Nanobody design against a KTSC domain-containing protein

The target was a KTSC domain-containing protein from Verrucomicrobiota.

Target sequence: MPRAIGWNKRDPELGKLKIEARIFGNKLTFHRQAGRFEQWEEFTPDEEDWDTVNELAENKFQRGKVQAQHLKIIQARGRKF

Starting nanobody, numbered sequentially along the chain: EVQLVESGGGVVQPGGSLRLSCAASGFTSSIIYTYWYRQAAGIERELIASIHRSGGASYVDSVKGRFTISRDNSENTMYLQMNSLRAEDTGLYYCAADELSDDFSDEPDYWGQGTLVTVSS

Here is the predicted structure of the unmutated complex.
């Protein structure tokens, strides 16, 4: 089962980026793809990425599309709880 | 619905400065990114600067150090401060914005009508 929350951003130098926050067990990782057919690469999120993923996760939780345990992992920025 | 209106364009000499404004109205609370694009004659529209609602900004290399994107949340207004202007900066400047979404489209959700910047002696 996919345990990922995804979004896109438009970067003036890198172009359109697909971003996924992935949860496996209680581990949270972030991956980006700089173009269709490019390899996914893991990266360290910045504060804008955290702001985006937290709001998207909360919105999806309110719609029943994200489990409560995954929302809490994201809100804690991947720390154990 | 969100509406974007640019202002501040004009004619300026090389080395000069201009400050562009983008005023947003309507249901702006869902806007997550705001952008400046520019379009020179005969060229496709180019994304030159972006700002996230949390304040993180990014620039294309050709404007780094010369242009600064900023926002004033109390007035729902975004700015582009353009310093050290060059002839190649001439073009139509557009404000654009995206709402938070997990759907991706090729174009931003909202566009302004553009404001003309001319850099000439």

All structures and changes in binding were computed, and none was checked by experiment.

1. The starting nanobody served as the first template, the best design so far. Its mutations were histidine 52 to leucine, arginine 53 to aspartate and aspartate 106 to tryptophan. His52 had hydrogen-bonded to target Glu48 and Thr52, while Arg53 had formed salt bridges with target Asp51 and Glu55, and Asp106 with target Lys16. Computed binding went down sharply, and no reliable complex emerged. An aspartate facing the target's acidic helix may have been repelled.

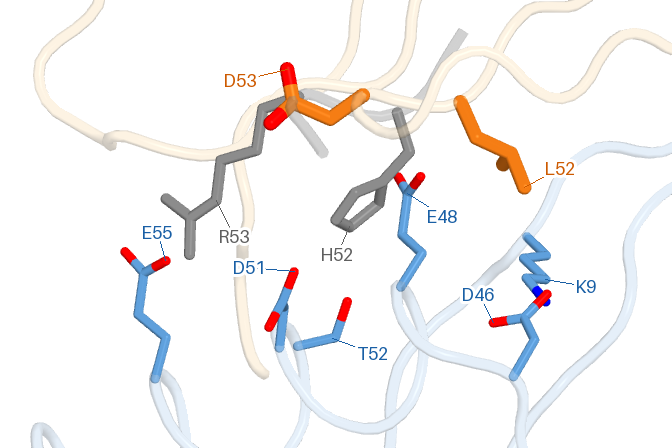
Histidine 52 to leucine and arginine 53 to aspartate, with old side chains gray, new ones orange, and target residues including Asp51 and Glu55 blue. Throughout, dashed lines are the polar contacts of just the one model drawn; the discussion ignores those that don't recur across predictions.

2. This candidate changed serine 50 to glutamate and aspartate 98 to leucine. Ser50 had grazed target Arg10 and Pro12, and Asp98 had formed a salt bridge with that arginine. It was a far poorer predicted binder and could not be placed with confidence. Leucine cannot pair with a charge, which plausibly contributed.

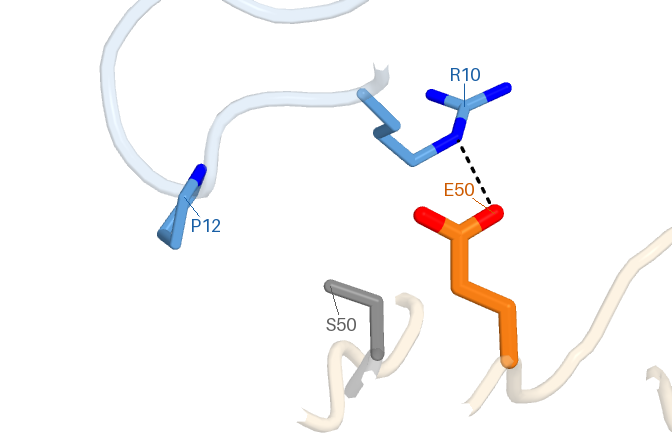
Serine 50 to glutamate, beside target Arg10 and Pro12.

3. Isoleucine 32 to asparagine was paired with proline 108 to tryptophan. Ile32 had brushed target Asp51 and Thr52, and Pro108 had rested against target Arg10. Computed binding went up, and this became the template. Asn32 hydrogen-bonded to target Thr52, while Trp108 had no lasting contact. The nanobody shifted, giving up some contacts with target Pro12, Glu13 and Glu55, but its Tyr35 and Tyr37 gained hydrogen bonds to target Arg10. The benefit may have come from this new seating, the polar residue at 32, or both.

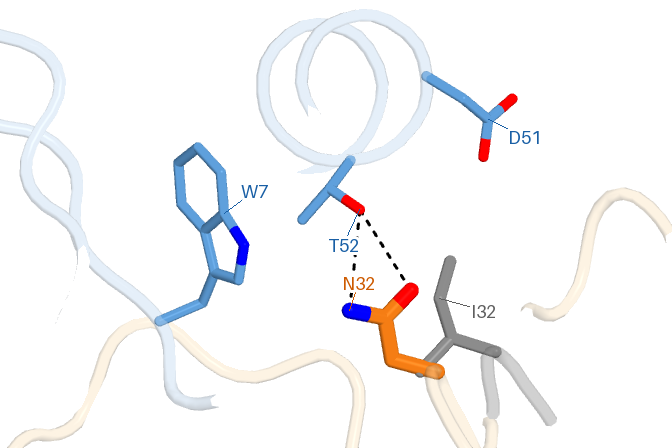
Isoleucine 32 to asparagine, near target Asp51 and Thr52.

4. Next came leucine 100 to tyrosine and aspartate 106 to tryptophan. Leu100 had lain against target Glu55 and Leu56, whereas Asp106 had no consistent partner in this template. The pair was predicted to weaken binding greatly, leaving the complex ill-defined. Either aromatic ring might have been too bulky.

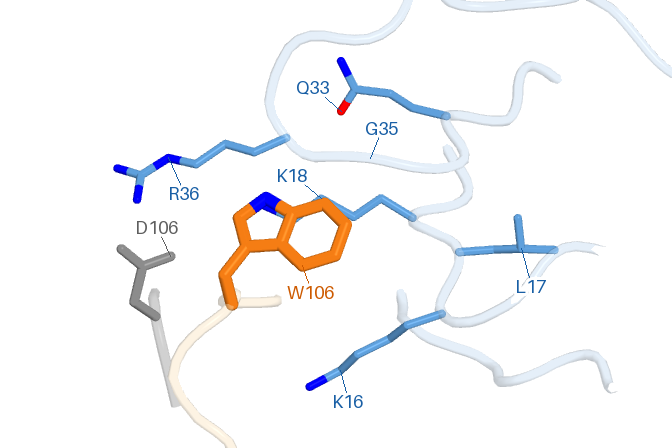
Aspartate 106 to tryptophan, overlaid on the earlier pose near target Lys16 and Lys18.

5. Alanine 96 to glutamate and aspartate 98 to glutamate both lay near target Arg10, which Ala96 had skimmed and Asp98 had held in a salt bridge. The predicted effect was strongly deleterious. Glu96 took over the bridge, Glu98 met target Asn8, and binder Tyr37 lost its packing against the arginine. Geometry here seemed to matter more than added negative charge.

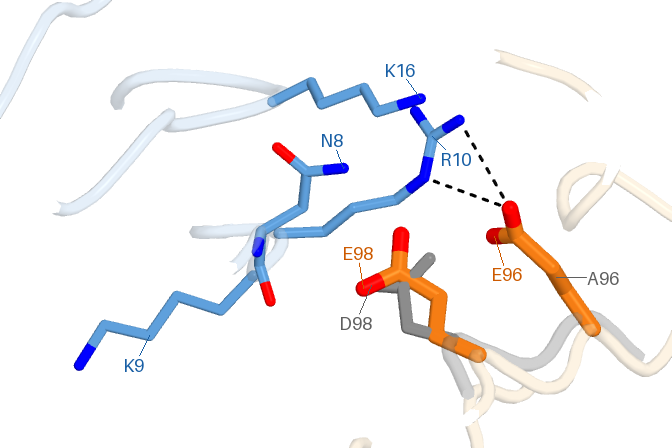
Alanine 96 and aspartate 98 to glutamate, near target Asn8 and Arg10.

6. The mutations were tyrosine 35 to arginine and aspartate 106 to glycine. Tyr35 had packed against target Arg10 and hydrogen-bonded to its backbone; Asp106 had no regular contact. Computed binding fell steeply, with no dependable pose. A positive charge beside the target's arginine was a likely liability, though glycine might also have loosened the binder's CDR3 loop.

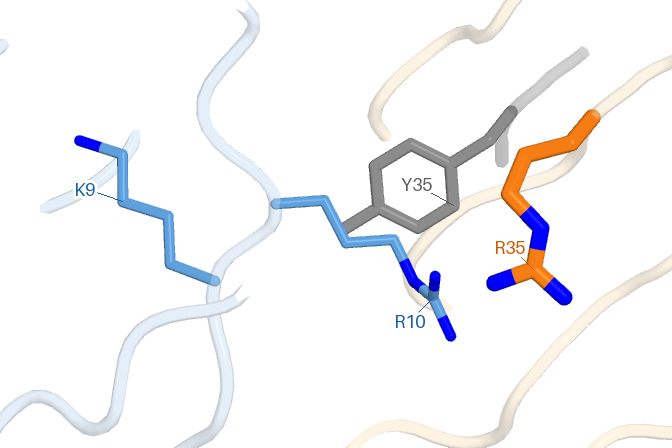
Tyrosine 35 to arginine, beside target Lys9 and Arg10.

7. This candidate combined tyrosine 35 to tryptophan, histidine 52 to glutamine and phenylalanine 104 to asparagine. Tyr35 had held target Arg10, His52 had met the acidic helix, and Phe104 had covered target Gly6, Trp7 and Lys18. It was a much poorer predicted binder. With several patches altered and no trustworthy structure, the cause stayed unresolved.

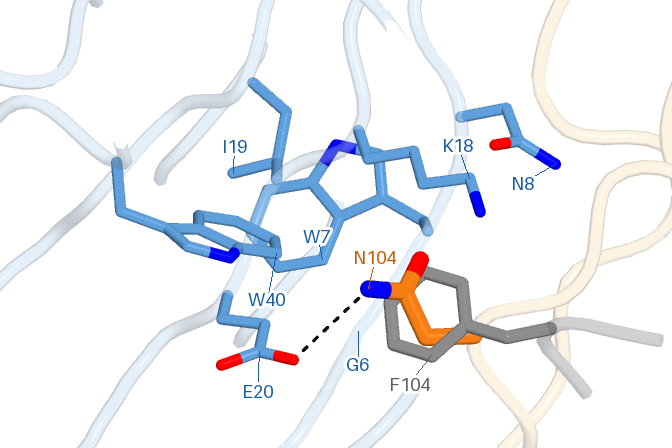
Phenylalanine 104 to asparagine, near target Gly6, Trp7 and Lys18.

8. Histidine 52 to lysine came with glycine 56 to lysine. His52 had contacted target Glu48, Asp51 and Thr52, and Gly56 had just reached target Glu48. These mutations were predicted to weaken binding substantially. Both lysines lay against that glutamate without forming salt bridges, and binder Arg53 switched its bridge from target Asp51 to Glu55. Extra positive charge was apparently not enough to suit this acidic surface.

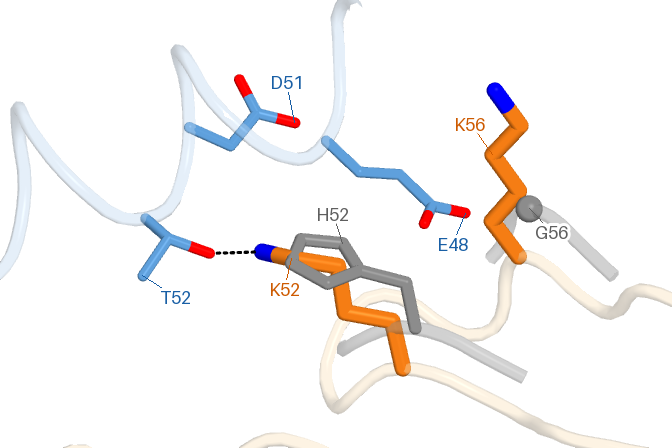
Histidine 52 and glycine 56 to lysine, facing target Glu48, Asp51 and Thr52.

9. Asparagine 32 to lysine and phenylalanine 104 to proline followed. Asn32 had hydrogen-bonded to target Thr52, and Phe104 had sat on target Gly6, Trp7 and Lys18. Computed binding dropped markedly, and the placement became uncertain. The long lysine may have fitted poorly where a short amide had bonded, but its effect was not separated from the proline's.

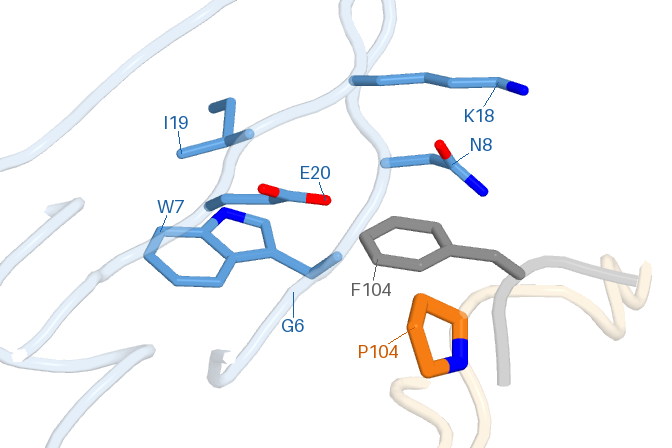
Phenylalanine 104 to proline, near target Gly6, Trp7 and Lys18.

10. Here the mutations were tyrosine 33 to asparagine and phenylalanine 104 to tyrosine. Tyr33 had touched target Lys9 and hydrogen-bonded to target Glu48, while Phe104 had covered the patch around target Trp7. The combination was predicted to be neutral, so the template stayed. Asn33 made only faint contact, whereas Tyr104 kept the packing and added hydrogen bonds to target Asn8 and Glu20. A gain may have offset a loss, or neither mattered much.

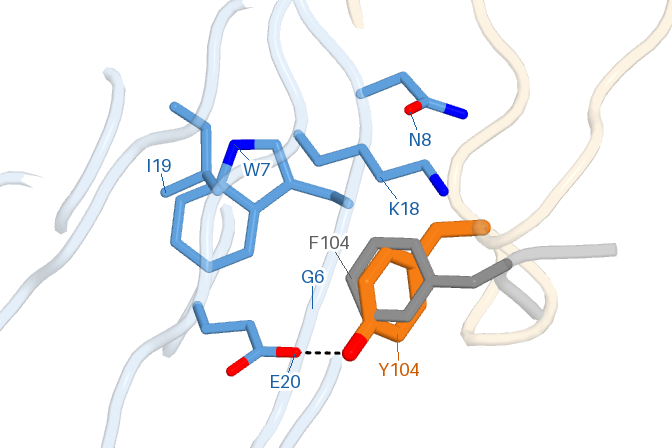
Phenylalanine 104 to tyrosine, near target Trp7, Asn8 and Glu20.

11. Tyrosine 33 to histidine accompanied serine 101 to glycine. Tyr33 had engaged target Lys9 and Glu48, and Ser101 had lightly touched target Gly6, Trp7 and Leu56. The candidate was a poorer predicted binder. His33 preserved the tyrosine's interactions, so the contacts offered little explanation; added loop flexibility from glycine was one possibility.

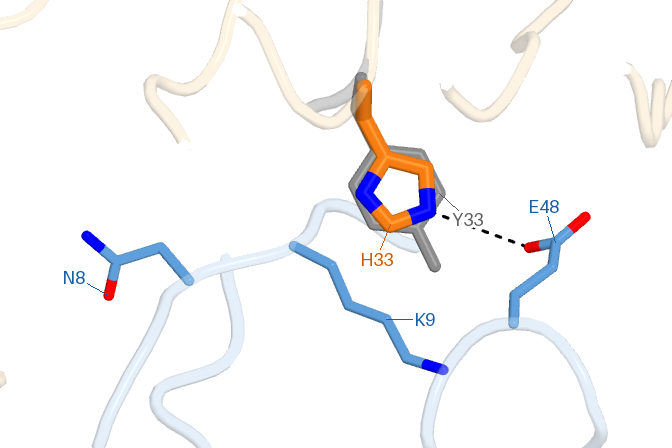
Tyrosine 33 to histidine, beside target Lys9 and Glu48.

12. This candidate carried tyrosine 33 to asparagine, threonine 34 to methionine and aspartate 103 to glutamate. Of these, only Tyr33 had steady partners, target Lys9 and Glu48. Computed binding was essentially unchanged, and the template was kept. Asn33 merely grazed target Asn8 and Lys9, suggesting that the aromatic ring was dispensable.

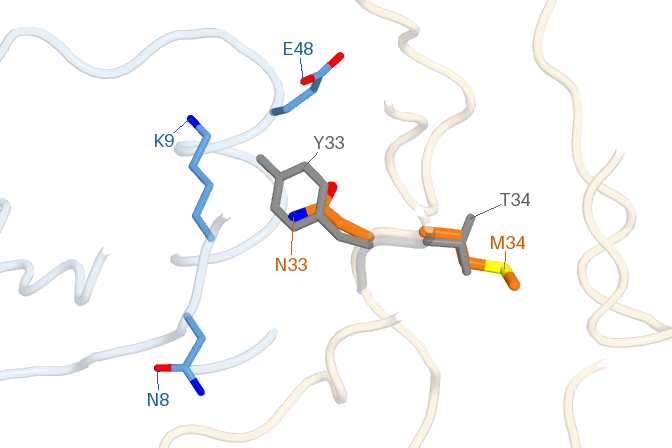
Tyrosine 33 to asparagine and threonine 34 to methionine, with target Asn8, Lys9 and Glu48.

13. Glycine 56 to histidine, phenylalanine 104 to proline and glutamate 107 to aspartate were made together. Gly56 and Glu107 had brushed target Glu48 and Lys16, respectively, and Phe104 had lain on the target's Trp7 patch. The set was predicted to strengthen binding and gave the new template. His56 packed against target Glu48 and hydrogen-bonded to it, Pro104 met target Asn8, and Asp107 had no stable partner. The backbone of binder Ala97 also gained a hydrogen bond to target Arg10. Histidine's reach and a stiffer CDR3 could both have helped. Since proline was tolerated here, Lys32 became the likelier problem in candidate 9.

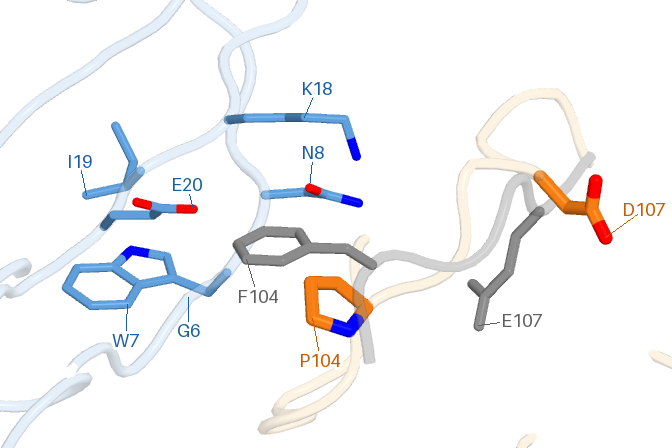
Phenylalanine 104 to proline and glutamate 107 to aspartate, with target Trp7, Asn8 and Lys18.

14. The mutations were asparagine 32 to leucine, histidine 56 to serine and tryptophan 108 to proline. Asn32 and His56 had hydrogen-bonded to target Thr52 and Glu48, respectively, while Trp108 had skimmed target Asn8, Arg10 and Lys16. Computed binding went down. Ser56 kept its hydrogen bond, but Leu32 could only pack. Pro108 settled against target Arg10, and binder Tyr35 and Tyr37 lost their hydrogen bonds to it, suggesting a return toward the original seating.

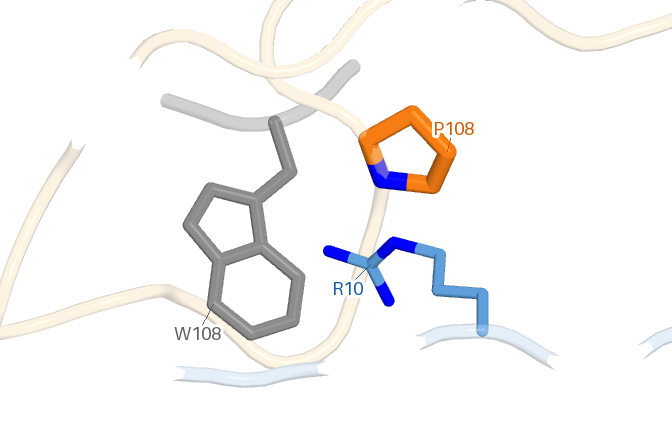
Tryptophan 108 to proline near target Arg10, with the old binder overlaid on the new pose.

15. Histidine 56 to glycine was combined with leucine 100 to isoleucine. His56 had bonded to target Glu48, and Leu100 had leaned on target Glu55 and Leu56. The pair was predicted to be highly deleterious. Ile100 kept the same partners, but Gly56 scarcely reached the target, and binder Ala97 lost its bond to target Arg10. Removing histidine probably contributed, although isoleucine's branching near the backbone could also have disturbed CDR3.

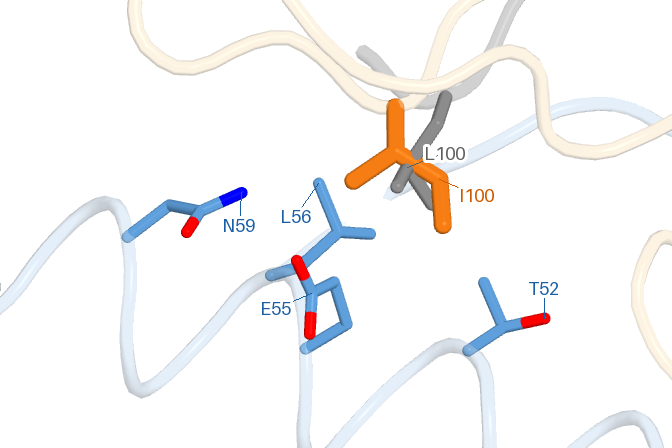
Leucine 100 to isoleucine, beside target Glu55 and Leu56.

16. Next were tyrosine 35 to glutamate and serine 101 to phenylalanine. Tyr35 had held target Arg10 through packing and a hydrogen bond, and Ser101 had grazed target Gly6, Trp7 and Leu56. Computed binding went far down. Phe101 remained peripheral, while Glu35 formed a salt bridge with the arginine. Binder Tyr37 lost its packing there, and Asn32 its bond to target Thr52. A charge pair seemed a poor substitute for the tyrosine's broad ring and hydroxyl.

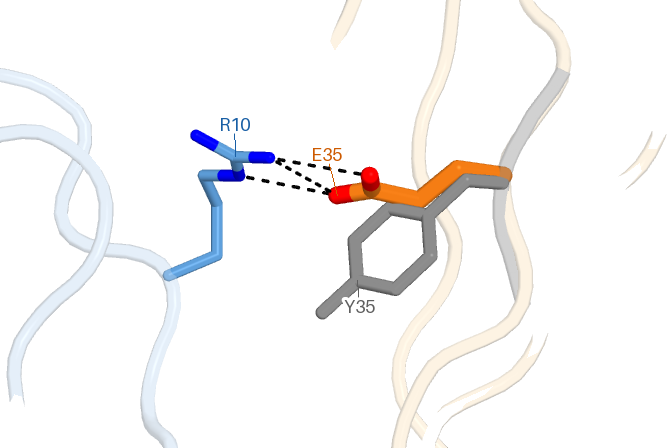
Tyrosine 35 to glutamate near target Arg10, with the old binder superimposed on the new pose.

17. This candidate changed aspartate 98 to glutamate, proline 104 to tyrosine and tryptophan 108 to proline. Asp98 had paired with target Arg10, Pro104 had touched target Asn8, and Trp108 had made only glancing contacts. It was a far poorer predicted binder. Glu98 kept the salt bridge and Tyr104 covered the target's Trp7 patch, but Pro108 again met target Arg10 as binder Tyr35 and Tyr37 lost their hydrogen bonds. That loss may have outweighed the added packing.

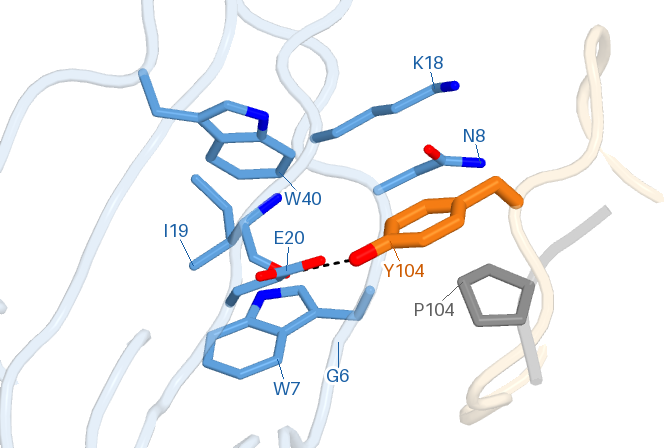
Proline 104 to tyrosine, near target Trp7, Lys18 and Ile19.

18. Alanine 57 to threonine joined tryptophan 108 to proline. Ala57 had no persistent contact, and Trp108 had brushed target Asn8, Arg10 and Lys16. The mutations were predicted to weaken binding severely. Thr57 found no steady partner, while Pro108 lay on target Arg10 and the same tyrosine hydrogen bonds vanished. Although never isolated, position 108 thus appeared to act indirectly, by influencing how the target's arginine was held.

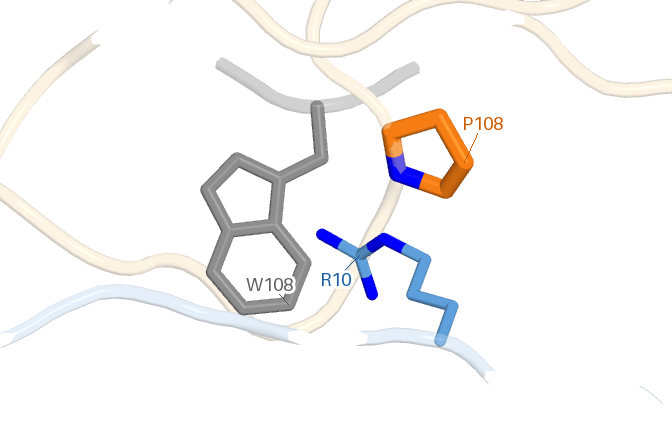
Tryptophan 108 to proline beside target Arg10, with the old binder placed on the new pose.

19. Tyrosine 35 to glutamate and aspartate 98 to serine altered the ring and the acid that had both held target Arg10. Computed binding went down heavily, and no credible pose was found. Losing both supports probably undid the arginine's binding site.

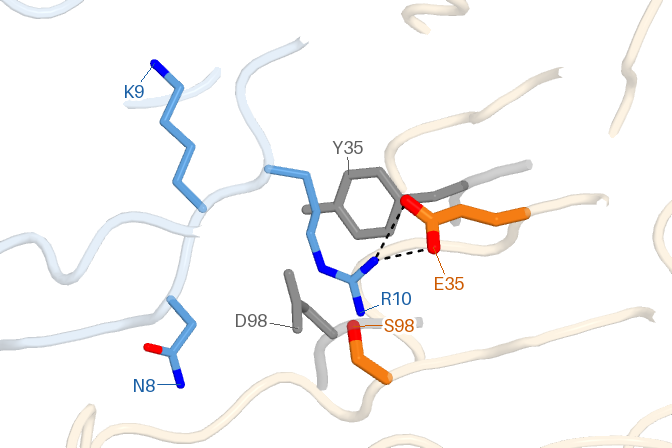
Tyrosine 35 to glutamate and aspartate 98 to serine, near target Asn8, Lys9 and Arg10.

Candidate 13 was the best overall and a far better predicted binder than the start, with an interface modelled at moderate confidence. It carried isoleucine 32 to asparagine, glycine 56 to histidine, phenylalanine 104 to proline, glutamate 107 to aspartate and proline 108 to tryptophan.

Final sequence: EVQLVESGGGVVQPGGSLRLSCAASGFTSSINYTYWYRQAAGIERELIASIHRSGHASYVDSVKGRFTISRDNSENTMYLQMNSLRAEDTGLYYCAADELSDDPSDDWDYWGQGTLVTVSS

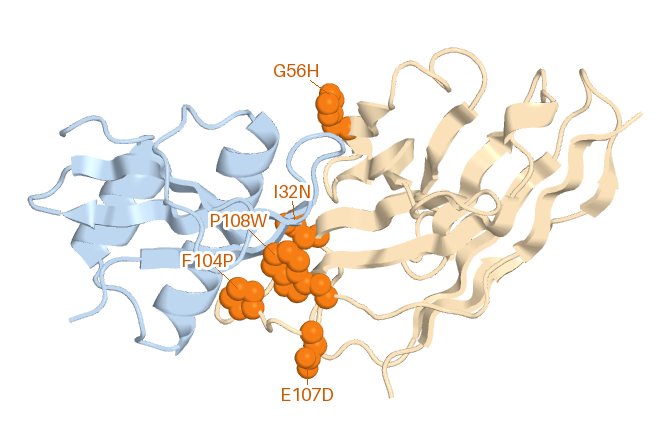
The final complex, with the target pale blue, the binder pale orange and side chains that differ from the start as orange spheres.

The predictions favored a binder that surrounded target Arg10 with tyrosines at 35 and 37, a short acid at 98 and the backbone of residue 97. Tryptophan at binder position 108 seemed to support this arrangement despite making little contact itself. Along the target's acidic helix, they favored hydrogen-bonding side chains, namely binder Asn32, His52 and His56, with Arg53 supplying a salt bridge and Leu100 nonpolar packing. Binder aspartates 102, 106 and 109 paired with target Arg63, Lys18 and Lys16, respectively, though their individual worth was not established.

Binder positions 33 and 104 appeared more forgiving. The predictions argued against proline at 108, replacing Tyr35, His52, Asp98 or Leu100, and adding charges merely because an opposite charge lay nearby. Because every candidate carried multiple mutations, these preferences were inferred from recurring patterns.